# Shaping a nanobody against a DUF5348 protein

The target, a DUF5348 domain-containing protein from Weeksellaceae: MTEYHVIFEVLKIEQELEQGSTIQIGERFVGLYYLDNKEIHFTDDNGQEWIFYDGDTCSIISKI

The starting nanobody: QVQLQESGGGLVQPGGSLRLSCAASGFTFSDYRMSWVRQAPGEGREWVSYISRNGGSTYYARSVKGRFTIARDNVKNTLYLLMDSLKSDDTAVYYCARLRKTRGGPVTADHWGQGTQVTVSS

In silico complex, binder last:
């Protein structure tokens, strides 16, 4: 599977963590983009994995 | 009731291999991403790998990438973890977990198995 790092912007969060989350709509992060399924995988500062979909729940700003 | 039952753990020497299995029942297996999570003594739980609903996409923690292979058989409702080139720091209880559905959010499990012990020692 082809993957590379991108800067992405969060557009939707369908589910928050039970204890709350510091990830907010409109924030930008570096994530690993999997081209074949348009998924971005992101590990936050607490080690929690997140999934977003390019063109749905996130938008790619630039390739790194 | 959702049930996940792991098997295939055991004692192996460094460099060895194991195949873990997880039998799933009580839900439509093919509707869910599935994962392996491990917990070493005195540590928190660490995700190892997860797999898409149809098995076409697989994801690995950096510590296991290239050595472990996740797979699923949606006919037999079984999840697998093929572990190669095992190291002592792979010693842990390995859990099969069903992932909560999401298109934008945290990767979290909503059901877990009882775990199977993997011990890698010389």
């Amino acid at each position: 599977m082809t993957e590379y790092h991108v800067i992405f912007e969060v557009l939707k969060i369908e589910q928050e963590l039970e204890q709350g989350s510091t990830i907010q709509i409109g924030e930008r992060f570096v994530g690993l983009y999997y081209l074949d399924n348009k998924e971005i995988h992101f590990t936050d500062d607490n080690g929690q994995e997140w999934i977003f979909y390019d063109g749905d729940t996130c938008s790619i700003i630039s390739k790194i | 009731q959702v049930q996940l039952q792991e098997s295939g753990g055991g004692l192996v020497q460094p460099g060895g291999s194991l195949r873990l299995s997880c039998a799933a029942s009580g839900f439509t297996f093919s509707d869910y991403r599935m994962s392996w999570v491990r917990q070493a003594p005195g540590e928190g739980r660490e995700w190892v790998s997860y797999i898409s609903r149809n098995g076409g996409s697989t994801y690995y923690a950096r510590s296991v990438k290239g050595r472990f292979t996740i797979a699923r058989d949606n006919v037999k409702n079984t999840l697998y973890l093929l572990m190669d080139s095992l190291k002592s720091d792979d010693t842990a209880v390995y859990y099969c977990a069903r992932l909560r559905k999401t298109r934008g959010g945290p990767v979290t499990a909503d059901h877990w198995g009882q775990g199977t012990q993997v011990t890698v020692s010389s």

The site combines target strands, carrying Y34, H41 and Q48 to F52, with loops bearing K12 to L17, N37, Y53 and D56. Numbering is sequential along each chain and follows no antibody scheme. All structures and binding changes here are computed, not measured.

## 1. Positions 104 and 106

Q: What follows from G to S at position 104 and P to S at position 106, both in CDR3?

A: A large predicted loss, with no reliable placement. Originally, G104 bonds backbone to backbone with target E14, while P106 rests against target Q15, L17, Q48 and W50. Serines may sacrifice both glycine's flexibility and proline's packing.

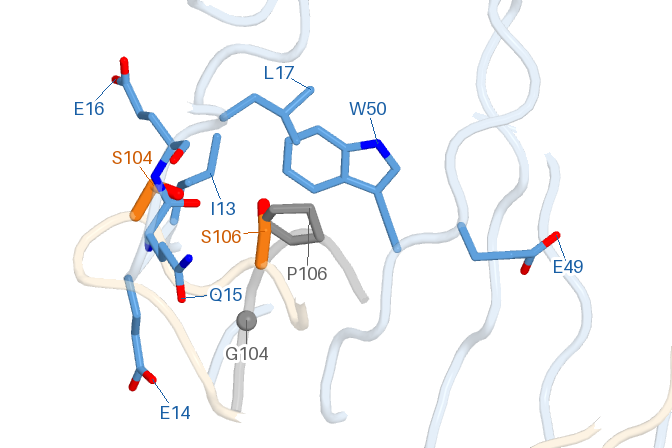
Serines 104 and 106 overlaid on the earlier pose near target E14, Q15 and W50, with old side chains gray, new ones orange and target residues blue. The close-ups each come from a single predicted structure, whose polar contacts are dashed; only those that persist from model to model count as bonds in the text.

## 2. Positions 59 and 103

Q: How about Y to R at position 59 in CDR2, with R to Y at position 103 in CDR3?

A: The candidate is predicted to bind far worse, and its pose is uncertain. The incumbent's Y59 lies against target Y34 and H41, and its R103 forms a salt bridge with target D56, which neutral tyrosine cannot reproduce.

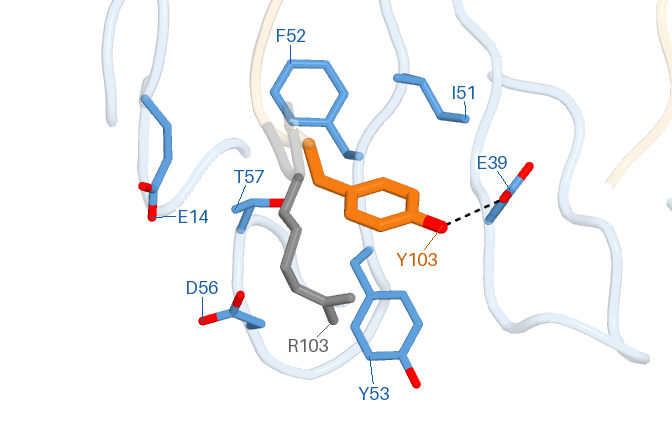
R to Y at position 103, near target Y53 and D56.

## 3. Positions 105 and 107

Q: How does CDR3 take G to N at position 105 and V to I at position 107?

A: The pair is expected to help, and both substitutions carry forward. G105 bonded to target I51's backbone, a role G104 now assumes. N105 hydrogen-bonds to the target backbone at K12, E14 and Q15 and nestles against I13, E14 and W50. I107 keeps valine's contacts with target Q48, E49 and I51 but loses W50.

Elsewhere, R103 gains a salt bridge to target E14, while binder R33 and S57 lose their polar bonds. Asparagine's amide suits exposed backbone and may drive the gain, though its effect is not isolated.

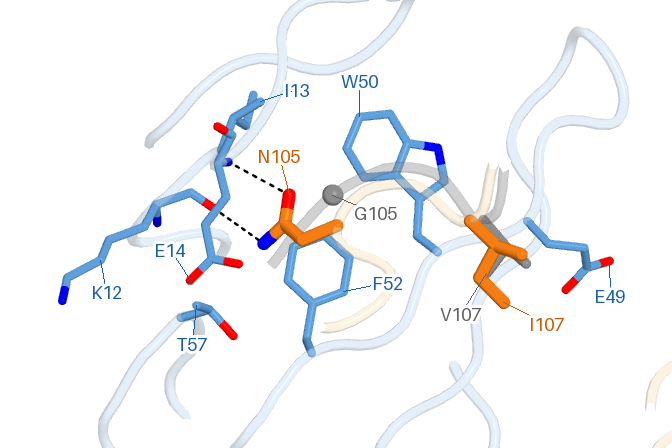
New N105 and I107, with target K12, E14, E49 and W50.

## 4. Positions 59 and 100

Q: What comes of Y to F at position 59 and, in CDR3, R to H at position 100?

A: Predicted binding falls sharply. Y59 hydrogen-bonded to target N37, whereas F59, lacking the hydroxyl, meets target H5, V30 and G31, suggesting a displaced nanobody. Neither residue at binder position 100 makes a lasting contact.

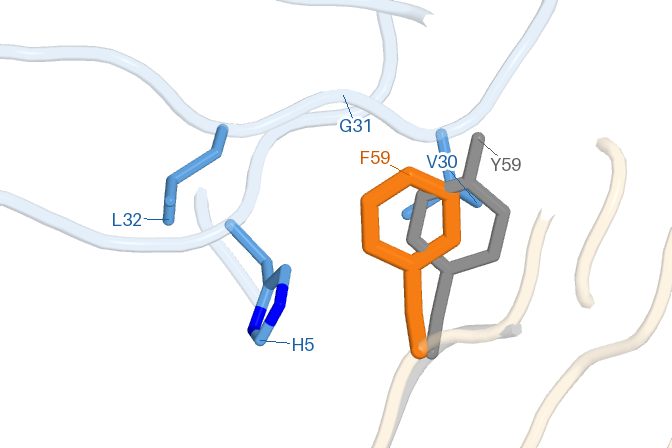
Y to F at position 59 near target H5, V30 and G31, with the old binder overlaid on the new pose.

## 5. Positions 103 and 105

Q: What happens with R to G at position 103 and N to G at position 105?

A: This is expected to hurt badly, and no convincing pose emerges. Glycines cannot supply R103's salt bridges to target E14 and D56 or N105's side-chain bonds, and they probably loosen CDR3.

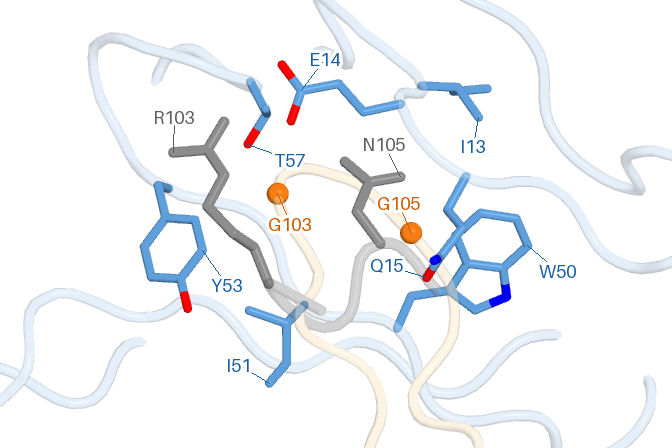
Glycine substitutions at 103 and 105, near target E14, W50 and Y53.

## 6. Positions 33 and 59

Q: And R to Q at position 33 in CDR1, with Y to T at position 59?

A: The pair is predicted to be very damaging, leaving the placement unresolved. R33 only grazes target I51, so suspicion falls on threonine, probably too short to replace Y59 against target Y34 and H41.

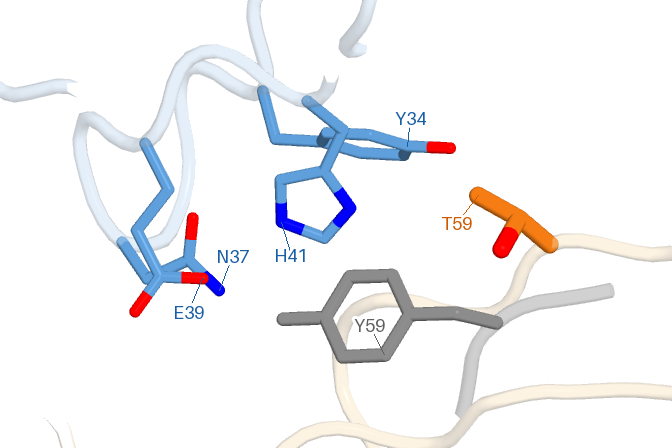
Y to T at position 59, near target Y34, N37 and H41.

## 7. Positions 103 and 105

Q: Where do R to L at position 103 and N to G at position 105 lead?

A: To a large predicted loss, without a dependable pose. Leucine might cover target Y53 as arginine does, but offers the nearby acids no charge. Glycine removes the amide that holds the target's loop.

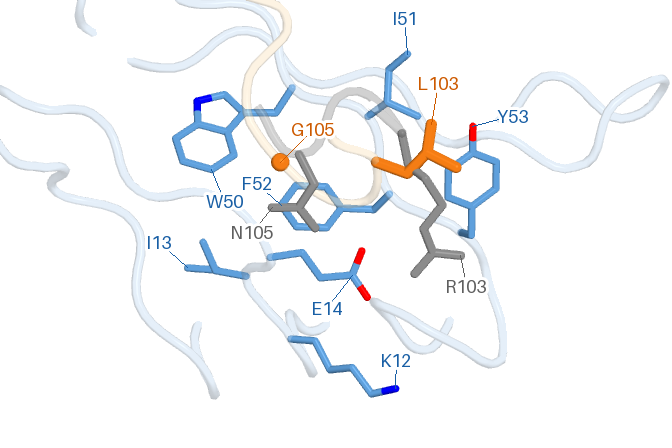
New L103 and G105, with target E14, W50 and Y53.

## 8. Positions 50 and 57

Q: How does CDR2 take Y to R at position 50 and S to H at position 57?

A: This candidate is predicted to bind better and becomes the incumbent. R50 keeps tyrosine's hydrogen bond to target H41 and turns packing against target E49 into a salt bridge. H57, like serine, only brushes the target, while I107 picks up target W50. The charge pairing is a plausible cause, though the substitutions arrive together.

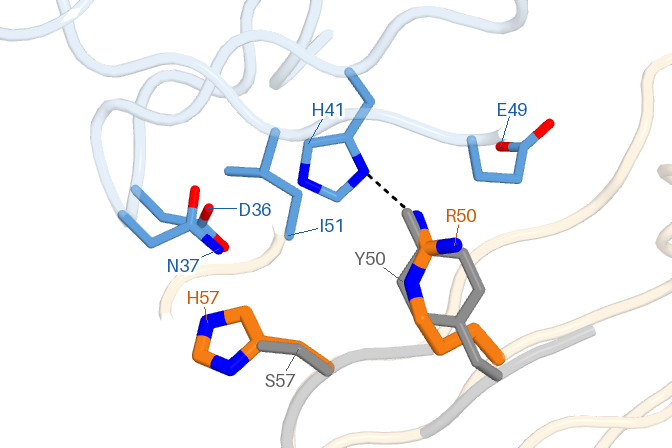
New R50 and H57, with target N37, H41 and E49.

## 9. Positions 50 and 103

Q: What about R to Y at position 50 with R to G at position 103?

A: Modelled binding is far worse, with no settled pose. The arginines bridged to target E49, E14 and D56. Since earlier incumbents dock with Y50, losing R103 may matter more.

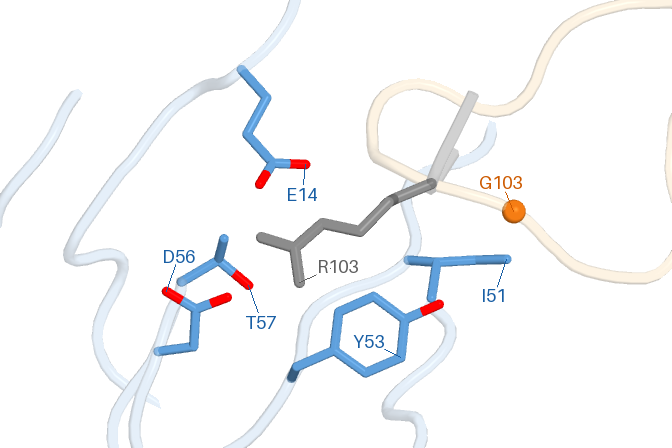
R to G at position 103, near target E14, Y53 and D56.

## 10. Positions 59 and 105

Q: How do Y to W at position 59 and N to D at position 105 fare?

A: They are expected to hurt greatly, and the placement is doubtful. Tryptophan may crowd tyrosine's spot beside target Y34 and H41. Aspartate's side chain cannot donate asparagine's hydrogen bonds and would bring negative charge near target E14.

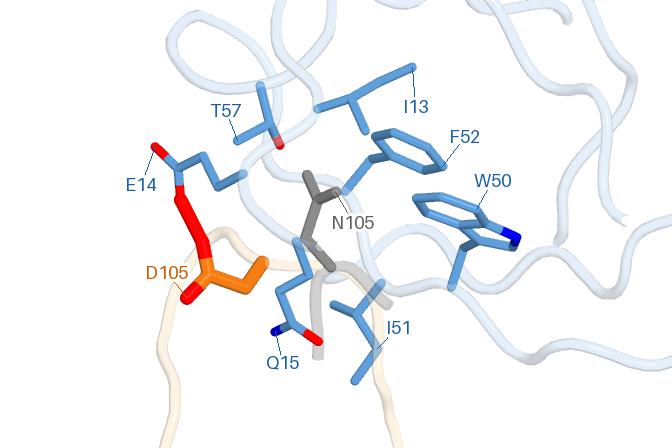
N to D at position 105, near target I13, E14 and W50.

## 11. Positions 33 and 106

Q: What is the effect of R to E at position 33 and P to K at position 106?

A: A steep predicted loss, with no trustworthy pose. R33 makes little contact, but P106 fits against target L17 and W50, where flexible, charged lysine seems a poor replacement.

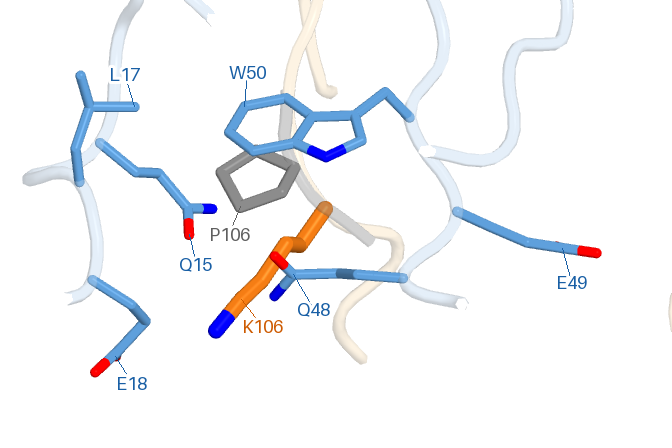
P to K at position 106, near target L17, Q48 and W50.

## 12. Positions 103 and 105

Q: With binder R50 and H57 present, what do R to G at position 103 and N to G at position 105 do?

A: Again they are predicted to be very damaging, leaving no clear pose. R50's bridge to target E49 apparently cannot compensate for CDR3's hold around target E14.

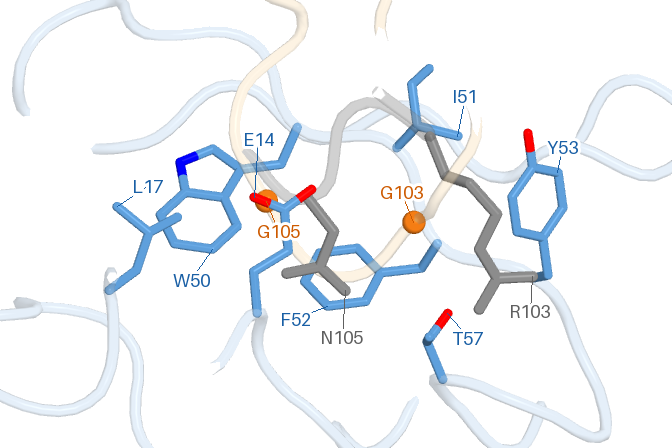
Glycine substitutions at 103 and 105, beside target E14, W50 and Y53.

## 13. Positions 102 and 103

Q: How does CDR3 respond to T to D at position 102 and R to N at position 103?

A: The candidate is predicted to bind worse, though less drastically than the previous one. D102 largely loses threonine's packing against target Q15. N103 retains target Y53 and hydrogen-bonds to E14, perhaps cushioning the loss of the salt bridges.

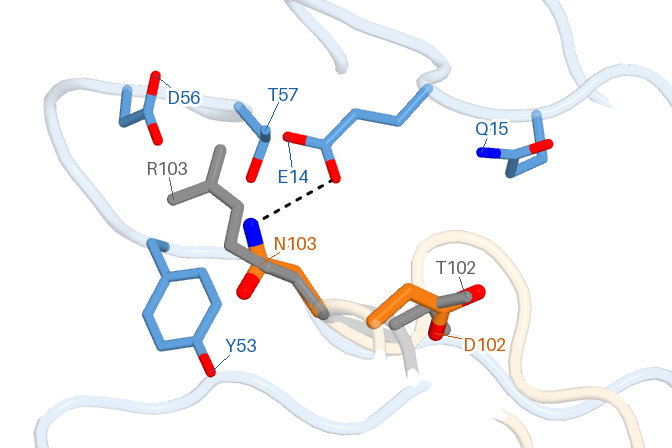
New D102 and N103, with target E14, Q15 and Y53.

## 14. Positions 103 and 105

Q: What of R to I at position 103 and N to Y at position 105?

A: Expected binding drops heavily, and the pose is unreliable. Isoleucine cannot pair with target E14 or D56, and tyrosine may be too bulky for asparagine's niche by target I13 and W50.

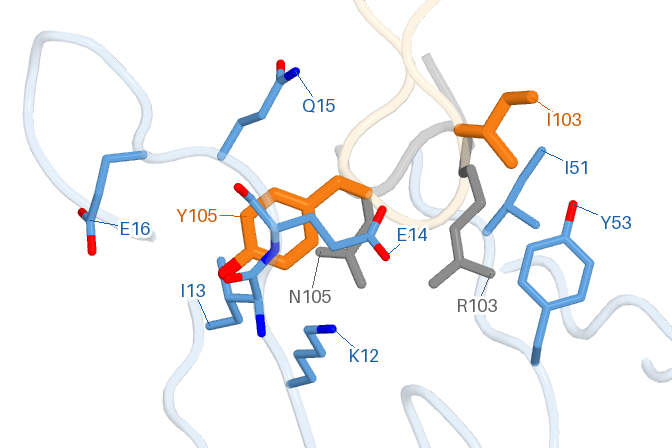
New I103 and Y105 overlaid on the earlier pose, near target I13, E14 and Y53.

## 15. Positions 50 and 106

Q: What results from R to H at position 50 and P to A at position 106?

A: A large predicted loss, without a credible placement. Shorter, mostly neutral histidine is unlikely to keep the bridge to target E49, and alanine offers target L17 and W50 less surface than proline.

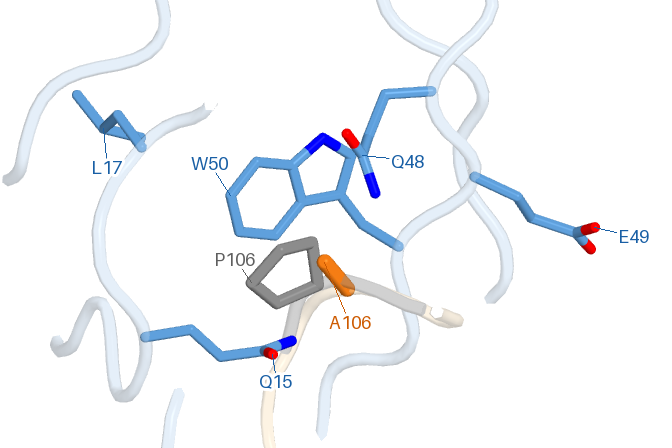
P to A at position 106, near target Q15, L17 and W50.

## 16. Positions 59 and 104

Q: How about Y to D at position 59 with G to P at position 104?

A: This is expected to hurt severely, and docking is uncertain. Aspartate removes the ring lying against target Y34 and H41. Proline restricts the backbone and lacks an amide hydrogen, potentially disrupting G104's bond to target I51.

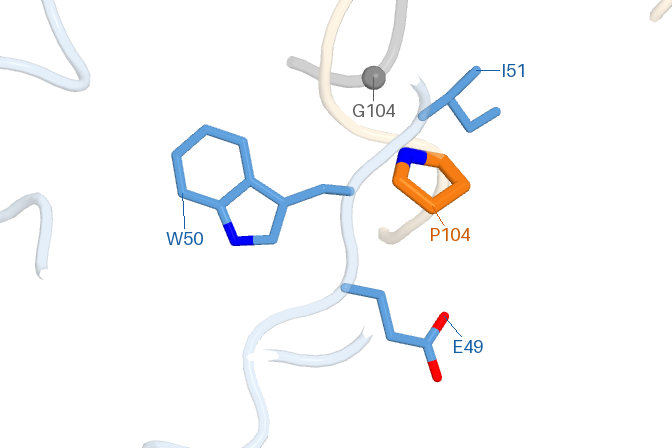
G to P at position 104, near target E49, W50 and I51.

## 17. Positions 50 and 59

Q: What do R to L at position 50 and Y to F at position 59 bring?

A: The candidate is predicted to bind far worse. L50 gives up arginine's bonds to target H41 and E49. F59 still lies against target Y34 and H41 but loses the hydrogen bond to N37, which binder H57 now leans on. Packing alone seems insufficient here.

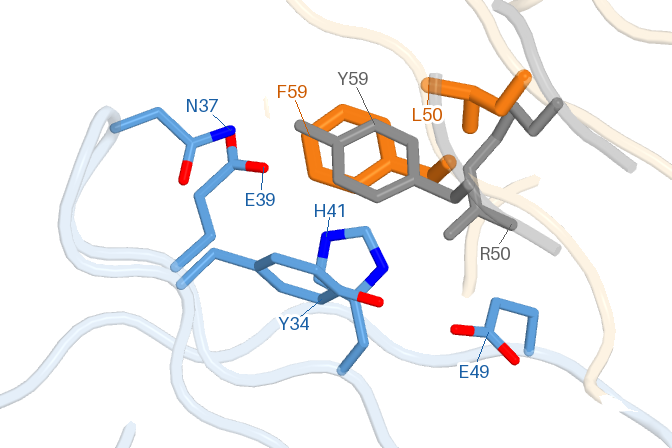
New L50 and F59, with target Y34, N37, H41 and E49.

## What this target wants

The best design is candidate 8, predicted to bind far better than the start, with R50, H57, N105 and I107: QVQLQESGGGLVQPGGSLRLSCAASGFTFSDYRMSWVRQAPGEGREWVSRISRNGGHTYYARSVKGRFTIARDNVKNTLYLLMDSLKSDDTAVYYCARLRKTRGNPITADHWGQGTQVTVSS

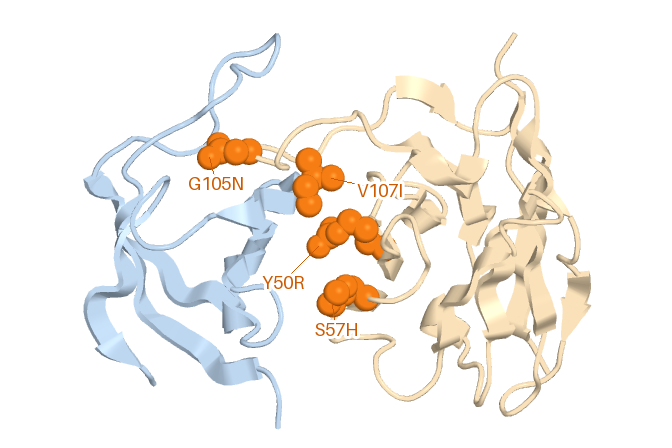
The final complex, target pale blue and binder pale orange, with substituted side chains as orange spheres.

The predictions favor a CDR3 that bonds to the target's backbone and fits around its W50: flexible G104, an amide at 105, compact P106 and hydrophobic I107. They also favor arginines facing acids, R103 at target E14 and D56 and R50 at target E49, alongside framework K65 at target E3. At position 59, tyrosine supplies both a ring for target Y34 and H41 and a hydrogen bond to N37.

They disfavor removing the charges at 50 and 103, replacing Y59 or P106, giving position 104 a side chain, and putting acid or bulk at 105. Because every candidate pairs two substitutions, these preferences for single positions remain inferences.